The site on this DinB-like domain-containing protein from Dehalogenimonas poses a mixed chemical problem. It is largely helical, with leucines scattered among charged and polar side chains, so a binder has to cover greasy patches without burying their polar neighbors unpaired.

The target sequence: MNSLKKKLLLDSFVAAPDQLESALKSIDLKIVDWKPGQGEWSVRQVVFHVVDGEANYYLRIRKAIAEPGGTVIAYDQNKWTDHFDYPGRSIEEGLRLFRLLRTSTYQLMAQLPDSAWANTVQHSERGTLTLENLLNGTESHVLEHLRQIQDNVTRFANR

The starting design, a 63-residue minibinder: MSIKEKLIEIAIELLADSEYGNSEETKRIYARYIAPVLDNYSEEELEELLEELKEEKKEKEEK

A model of the two together, with the target as the first chain:
Amino acid sequence: MNSLKKKLLLDSFVAAPDQLESALKSIDLKIVDWKPGQGEWSVRQVVFHVVDGEANYYLRIRKAIAEPGGTVIAYDQNKWTDHFDYPGRSIEEGLRLFRLLRTSTYQLMAQLPDSAWANTVQHSERGTLTLENLLNGTESHVLEHLRQIQDNVTRFANR
Amino acid sequence: MSIKEKLIEIAIELLADSEYGNSEETKRIYARYIAPVLDNYSEEELEELLEELKEEKKEKEEK
Repeated sequence: MNSLKKKLLLDSFVAAPDQLESALKSIDLKIVDWKPGQGEWSVRQVVFHVVDGEANYYLRIRKAIAEPGGTVIAYDQNKWTDHFDYPGRSIEEGLRLFRLLRTSTYQLMAQLPDSAWANTVQHSERGTLTLENLLNGTESHVLEHLRQIQDNVTRFANR
Repeated sequence: MSIKEKLIEIAIELLADSEYGNSEETKRIYARYIAPVLDNYSEEELEELLEELKEEKKEKEEK
């Protein structure tokens, strides 16, 4: 519908792996597992939340494309972070997984007819979401967590 | 404001999940990461994109 808006969303979507990698390359290893406070996430926890969130978007976007009207499921990000204990996991491997999930999904979305962008899914907590809503969600999700990563760096410097 | 600054402001209102709000810090982060993407756009594309987003904002406010 808004062809240049769609172009911007897709260009931003495919830029995110480089943005995340760049943000993480500047981070001292002393910071990566530091938690800013009680109940707050370390940079490593934020990274793997972003990866797991992208895996959820990977499935939801594919459902919207192939099975419009189908159901997608909410997940509890705190329970995932609590149960999946990330401290032994490699940020480099997480970045590679994020890039693969996103570039694979980009290749599907870049070829879609305009009519597909109105396809919907039924989200167990958010109701009806269009494919465009899902793409918007990927953008806001990554950018907000890039903010959170930078906040951790700043708070470490000021501790 | 420059056309890129206007675009980023409207894009935050239309694209961002309201879960995170639209604080000045949110605007700064969006500007930091969206502005370089917009650097690859021609002046004509930026002007057309701005008009598209303004129309979408107007339609959203009407309903």

Every structure and binding change here came from a computed model of the variant's interface, not from an experiment. Each trial was built on the best design so far and compared with it. Substituted residues are always the binder's, and the residues they touch are the target's.

The first trial combined Tyr33→Ser in the binder's second helix with Glu45→Ala in its third. Tyr33 had packed against Gln19, Leu143 and Leu146, while Glu45 only grazed Leu4 and Lys7. Together they produced a large loss in predicted binding. Ser33 kept a backbone hydrogen bond to Gln19 but reached neither leucine. Losing the ring was the likelier cause, though it was not tested alone.

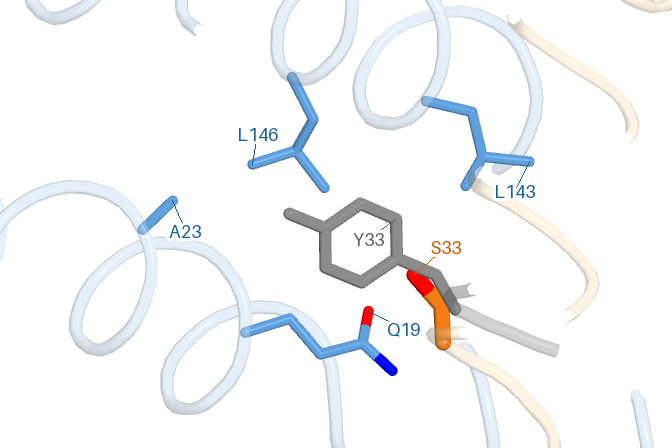
Tyr33→Ser near the target's Gln19, Leu143 and Leu146, with the old side chain gray, the new one orange and target residues blue. Only one of the repeated predictions is pictured each time, with dashes for its possible hydrogen bonds; the text counts only contacts that most of the models share.

Next came Leu15→Val with Glu45→Thr. Leu15, in the loop after the first helix, had rested on Leu9. Predicted affinity was maintained. Val15 touched Leu9, Asn136 and Glu139, and Thr45 stayed at the fringe, suggesting that neither original side chain was essential.

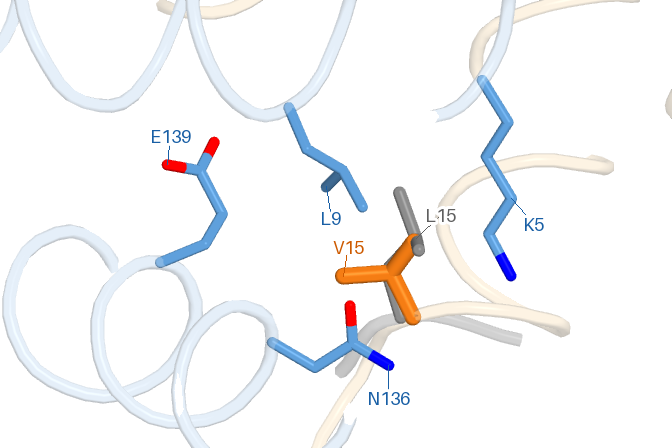
Leu15→Val with the target's Leu9, Asn136 and Glu139.

Leu15→Asn alone then put a polar amide in place of that same contact with Leu9. It made no real difference to predicted affinity. Asn15 hydrogen-bonded to Asn136 instead, so a polar contact may have compensated for a hydrophobic one.

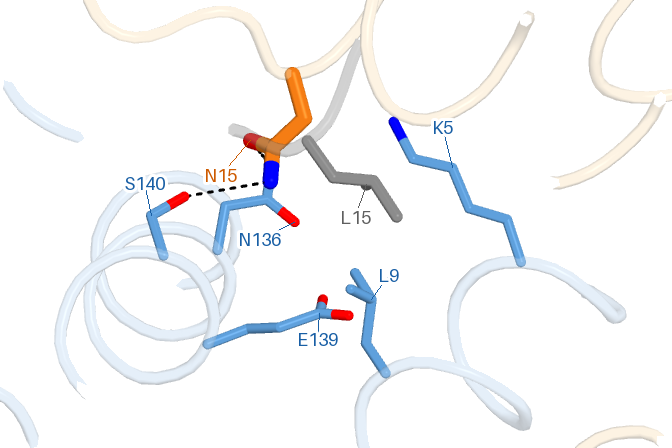
Leu15→Asn with the target's Leu9 and Asn136.

Leu49→Phe and Glu52→Gly both altered the third helix. Leu49 had nestled against Leu4, Lys5 and Leu8, and Glu52 had touched Asn2 and Leu4 and hydrogen-bonded to the backbone of Leu4 and Lys5. The pair seemed to strongly disfavor the modelled complex. The binder shifted, Phe49 lay against Leu4 and Lys7, and the binder's Tyr41 lost its hold on Leu8. A bulky ring may have fitted poorly, while glycine gave up the hydrogen bonds and tends to weaken helices.

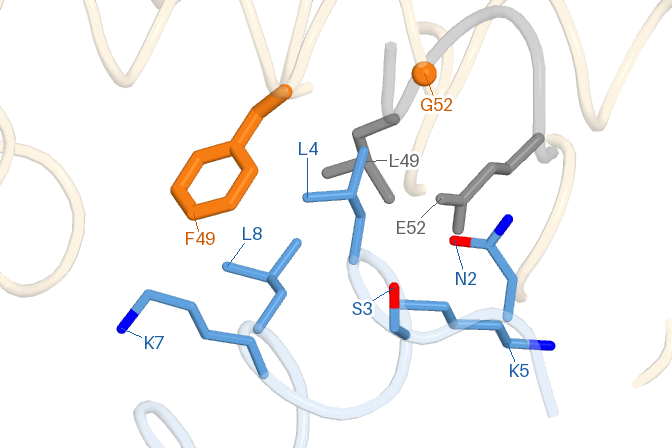
Leu49→Phe and Glu52→Gly with the target's Asn2, Leu4, Lys5, Lys7 and Leu8.

Ile29→Pro, at a second-helix position that leaned on Arg147, was paired with Glu52→Tyr, again replacing the glutamate bonded to the target's backbone. The predicted verdict was no change. Pro29 still touched Arg147, and Tyr52 packed against Asn2 and Lys5. The glutamate's hydrogen bonds were apparently dispensable, at least with a ring packing in their place.

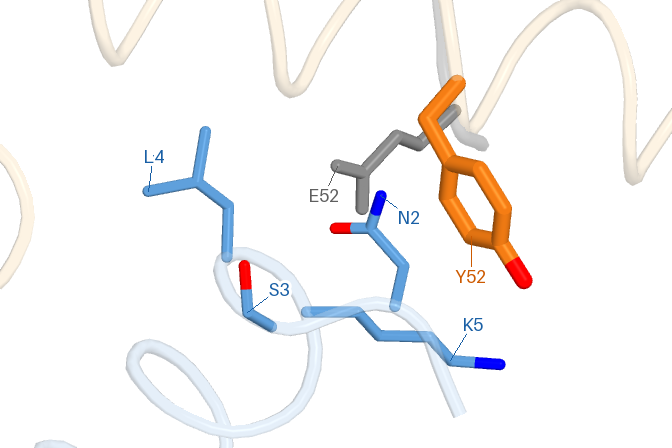
Glu52→Tyr with the target's Asn2, Leu4 and Lys5.

Arg32→Tyr replaced a second-helix residue that only brushed Gln150. It produced no net change in predicted binding. Tyr32 found no lasting partner, as might be expected at the edge of an interface.

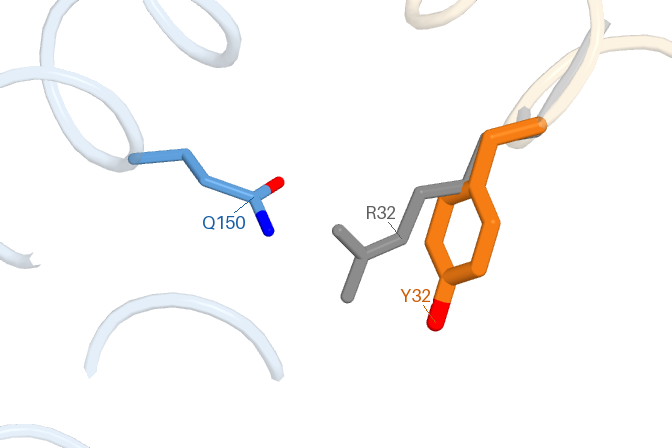
Arg32→Tyr near the target's Gln150.

Tyr33→Gln with Glu52→Lys removed both the ring over Leu143 and Leu146 and the glutamate bonded to the target's backbone. Predicted affinity decreased. Gln33 added a hydrogen bond to Gln19 and still touched Leu146, but left Leu143, and Lys52 touched only Asn2. A flexible amide may pack less well than a ring, and lysine is a poor electrostatic match for the start of a helix carrying Lys5. Either could have been responsible.

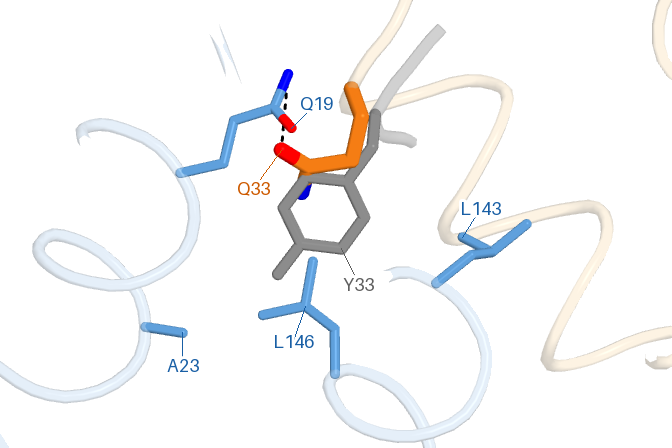
Tyr33→Gln with the target's Gln19, Leu143 and Leu146.

Leu15→Ser was tried with Val37→Arg. Leu15 had touched Leu9, and Val37, in the second helix, had sat against Asp11. The pair sharply decreased predicted affinity, and the model could not place the binder reliably, leaving no contacts to interpret. Since position 15 had tolerated a polar residue, the long, charged arginine was the stronger suspect, despite the aspartate nearby.

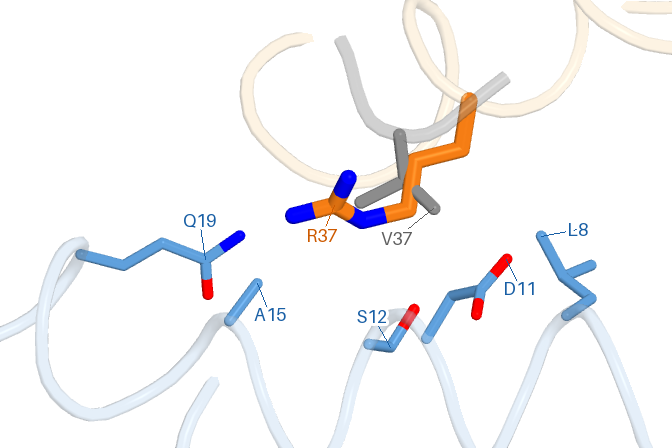
Val37→Arg with the target's Leu8, Asp11, Ser12 and Ala15.

Tyr20→His, at a loop residue lying against Glu144, came with Val37→Met at the Asp11 contact. These seemed to disfavor the modelled complex. His20 still touched Glu144, and Met37 spread across Leu8, Asp11 and Ala15. Wider contact did not translate into a better prediction, and the contacts left the cause unclear.

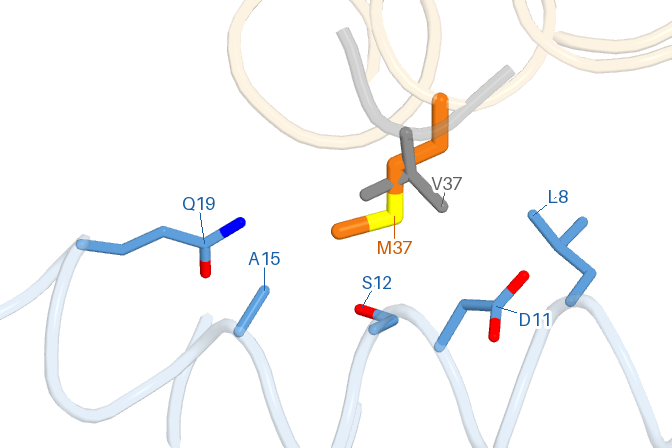
Val37→Met with the target's Leu8, Asp11 and Ala15.

Val37→Thr alone swapped a methyl for a hydroxyl beside Asp11. The predicted verdict was impairment. Thr37 packed against Leu8 and Asp11 but made no hydrogen bond to the target. Because threonine and valine have nearly the same shape, the likely cost was partly burying an unpaired polar group.

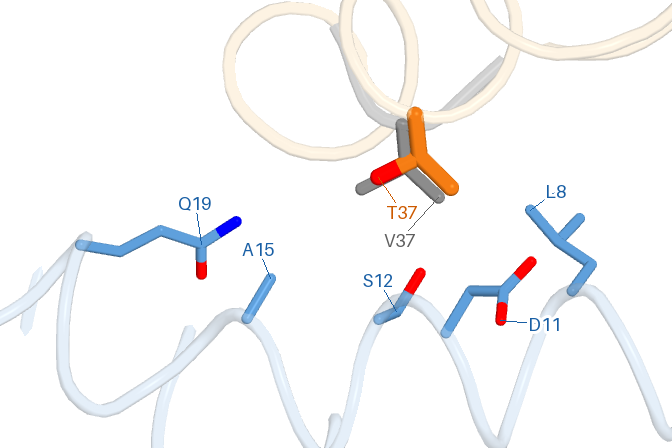
Val37→Thr with the target's Leu8 and Asp11.

Leu49→Lys was combined with Glu56→Asp, both in the third helix. Leu49 had covered Leu4, Lys5 and Leu8, and Glu56 had formed a salt bridge with Lys5 while sitting near the like-charged Glu132. They produced a large loss in predicted binding, and no dependable bound arrangement emerged. A positive charge between leucines and beside Lys5 was plausibly costly, and the shorter aspartate may also have strained the salt bridge.

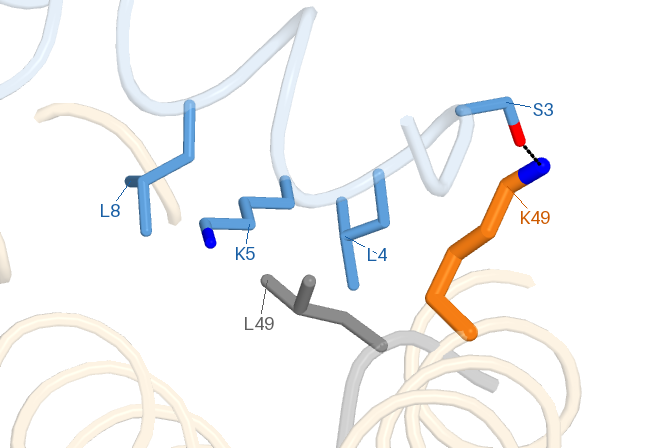
Leu49→Lys with the target's Leu4, Lys5 and Leu8.

Tyr30→His, where the second helix rested on Leu143, was paired with Leu49→Phe at that same leucine patch. Predicted affinity fell steeply. Both new residues kept their predecessors' partners, but the binder's Tyr41 stopped packing on Leu8 and its Glu52 lost the bond to the Leu4 backbone. Both Phe49 variants thus disturbed Tyr41, which hinted at crowding, though the more polar His30 could have contributed.

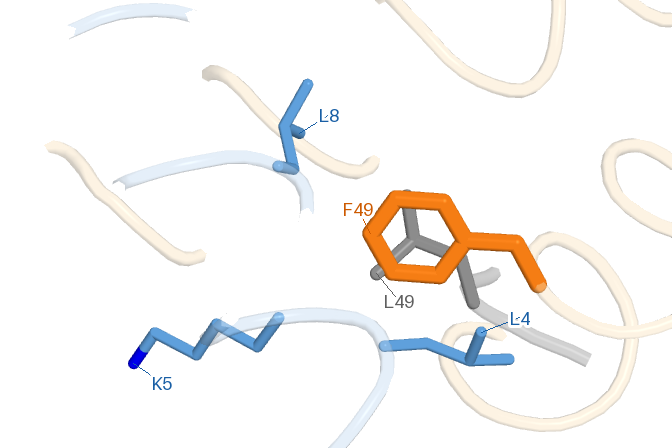
Leu49→Phe with the target's Leu4, Lys5 and Leu8.

Leu7→Ile changed a first-helix residue with no persistent target contact. It increased predicted affinity and was carried forward. Ile7 did not engage the target either, although the binder's Leu15 now touched Asn136. A small change in the binder's own packing was possible, but the contacts did not really explain the gain.

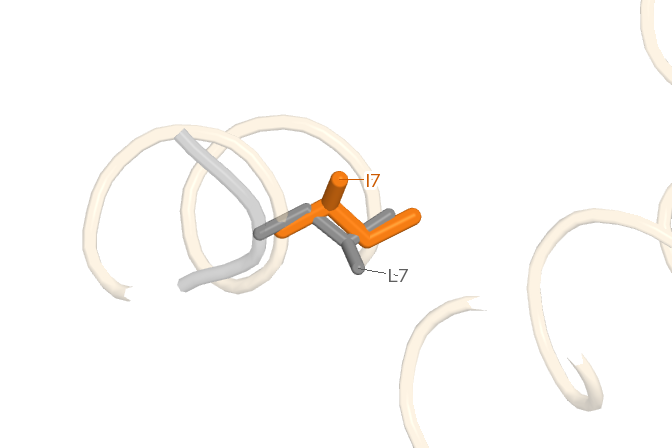
Leu7→Ile, with no target residue close enough to be drawn.

On that background came Ala16→Leu and Tyr33→His. Ala16, in the loop, had no regular partner, and Tyr33 still lay on Gln19, Leu143 and Leu146. The pair seemed to favor the modelled complex, and both were kept. Leu16 reached Ser140. His33 packed against Ser12, Ala15, Ala16, Gln19 and Leu143 of the target and hydrogen-bonded to Gln19, Glu139 and the Ser12 backbone. The binder's loop also changed partners, with Glu19 meeting Arg126 and Tyr20 leaving Glu144 to bond with Tyr57. Histidine offers a flat ring together with hydrogen-bonding nitrogens, a combination that serine and glutamine lack and that may suit this mixed surface. Leu16 could equally have driven the gain.

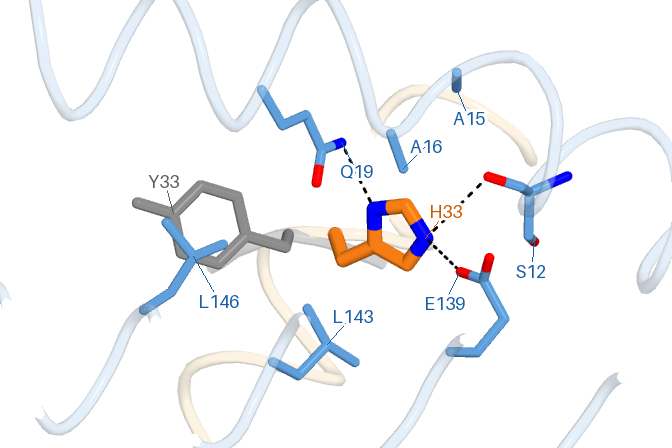
Tyr33→His with the target's Ser12, Ala15, Gln19, Glu139 and Leu143.

Asn22→Val and Arg32→Asp followed. Asn22, in the loop, had no consistent contact, and Arg32 skimmed Gln19 and Gln150. The predicted verdict was no change, so neither was kept. Neither new residue settled against the target. With even a charge reversal tolerated, position 32 again looked peripheral.

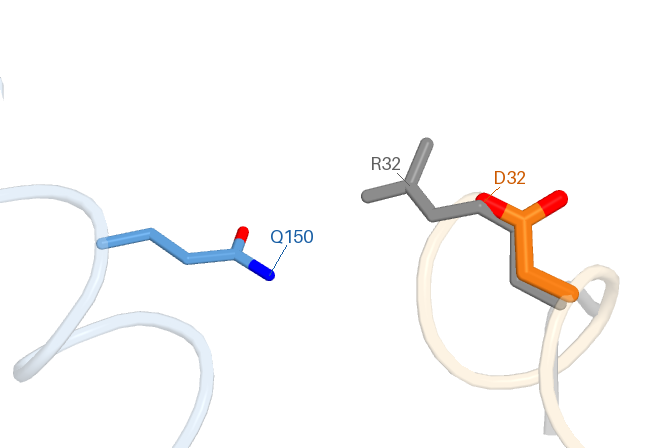
Arg32→Asp near the target's Gln150.

Thr26→Val and Val37→Ile both lay in the second helix, where Thr26 had hydrogen-bonded to Glu144 and Val37 still touched Asp11. They produced a gain in predicted binding and were carried forward. Val26 traded the hydrogen bond for packing against Leu143 and Arg147, whose long aliphatic stem can support a hydrophobic neighbor. Ile37 reached Ser12 as well as Asp11, while His33 gave up some packing, including that on Leu143. Isoleucine preserves valine's branched, nonpolar character, which arginine, methionine and threonine did not, but its share of the gain could not be separated from that of Val26.

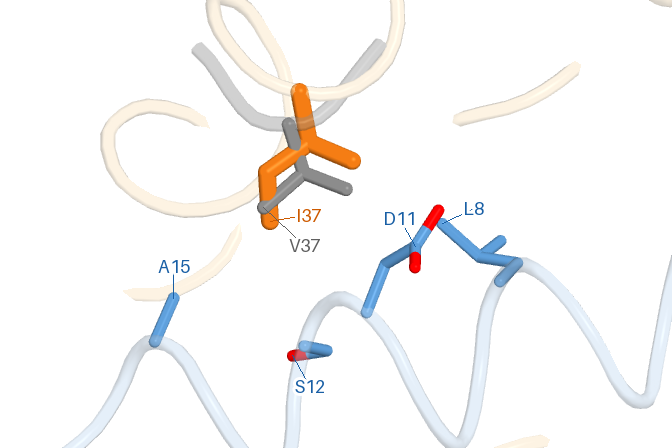
Val37→Ile with the target's Asp11 and Ser12.

Ile12→Val, at a first-helix position with no stable target contact, was combined with Glu25→Asp, at a second-helix position resting on Arg147. Predicted affinity was maintained, and neither was kept. Val12 stayed out of the interface and Asp25 still touched Arg147, so the shorter acid apparently served about as well.

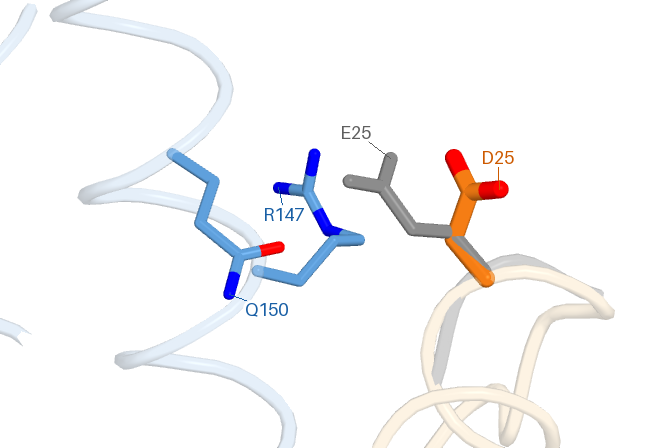
Glu25→Asp with the target's Arg147 and Gln150.

The best design overall carried Leu7→Ile, Ala16→Leu, Thr26→Val, Tyr33→His and Val37→Ile. It was predicted to bind far better than the start, with a confidently modelled interface.

Its sequence: MSIKEKIIEIAIELLLDSEYGNSEEVKRIYARHIAPILDNYSEEELEELLEELKEEKKEKEEK

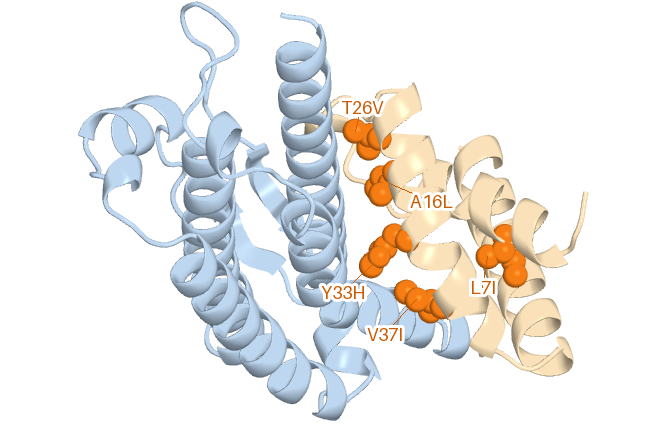
The whole final complex, with the target pale blue, the binder pale orange and the side chains that differ from the start as orange spheres.

The predictions favored a binder that covered two hydrophobic patches and paired the polar groups around them. At the target's Leu4 and Leu8, they favored leucine at binder position 49, flanked by Tyr41 bonding to Asp11 and Glu56 pairing with Lys5. At the target's Leu143 and Leu146 and the stem of Arg147, the binder's Val26, Ile29 and Tyr30 supplied the cover. Between the patches, the preferred design had a ring able to hydrogen-bond, His33, against Ser12 and Gln19, and a branched hydrocarbon, Ile37, against Asp11 and Ser12. The binder's loop added salt bridges from Asp17 and Glu19 to Arg126 and a hydrogen bond from Tyr20 to Tyr57, with Leu16 now on Glu139.

Binder positions 15, 32 and 45 appeared forgiving. The predictions argued against threonine at 37 and, less certainly because they came with other substitutions, against arginine or methionine at 37, serine or glutamine at 33, and phenylalanine or lysine at 49. Overall they favored side chains that matched the local shape and polarity over those that simply touched more of the target.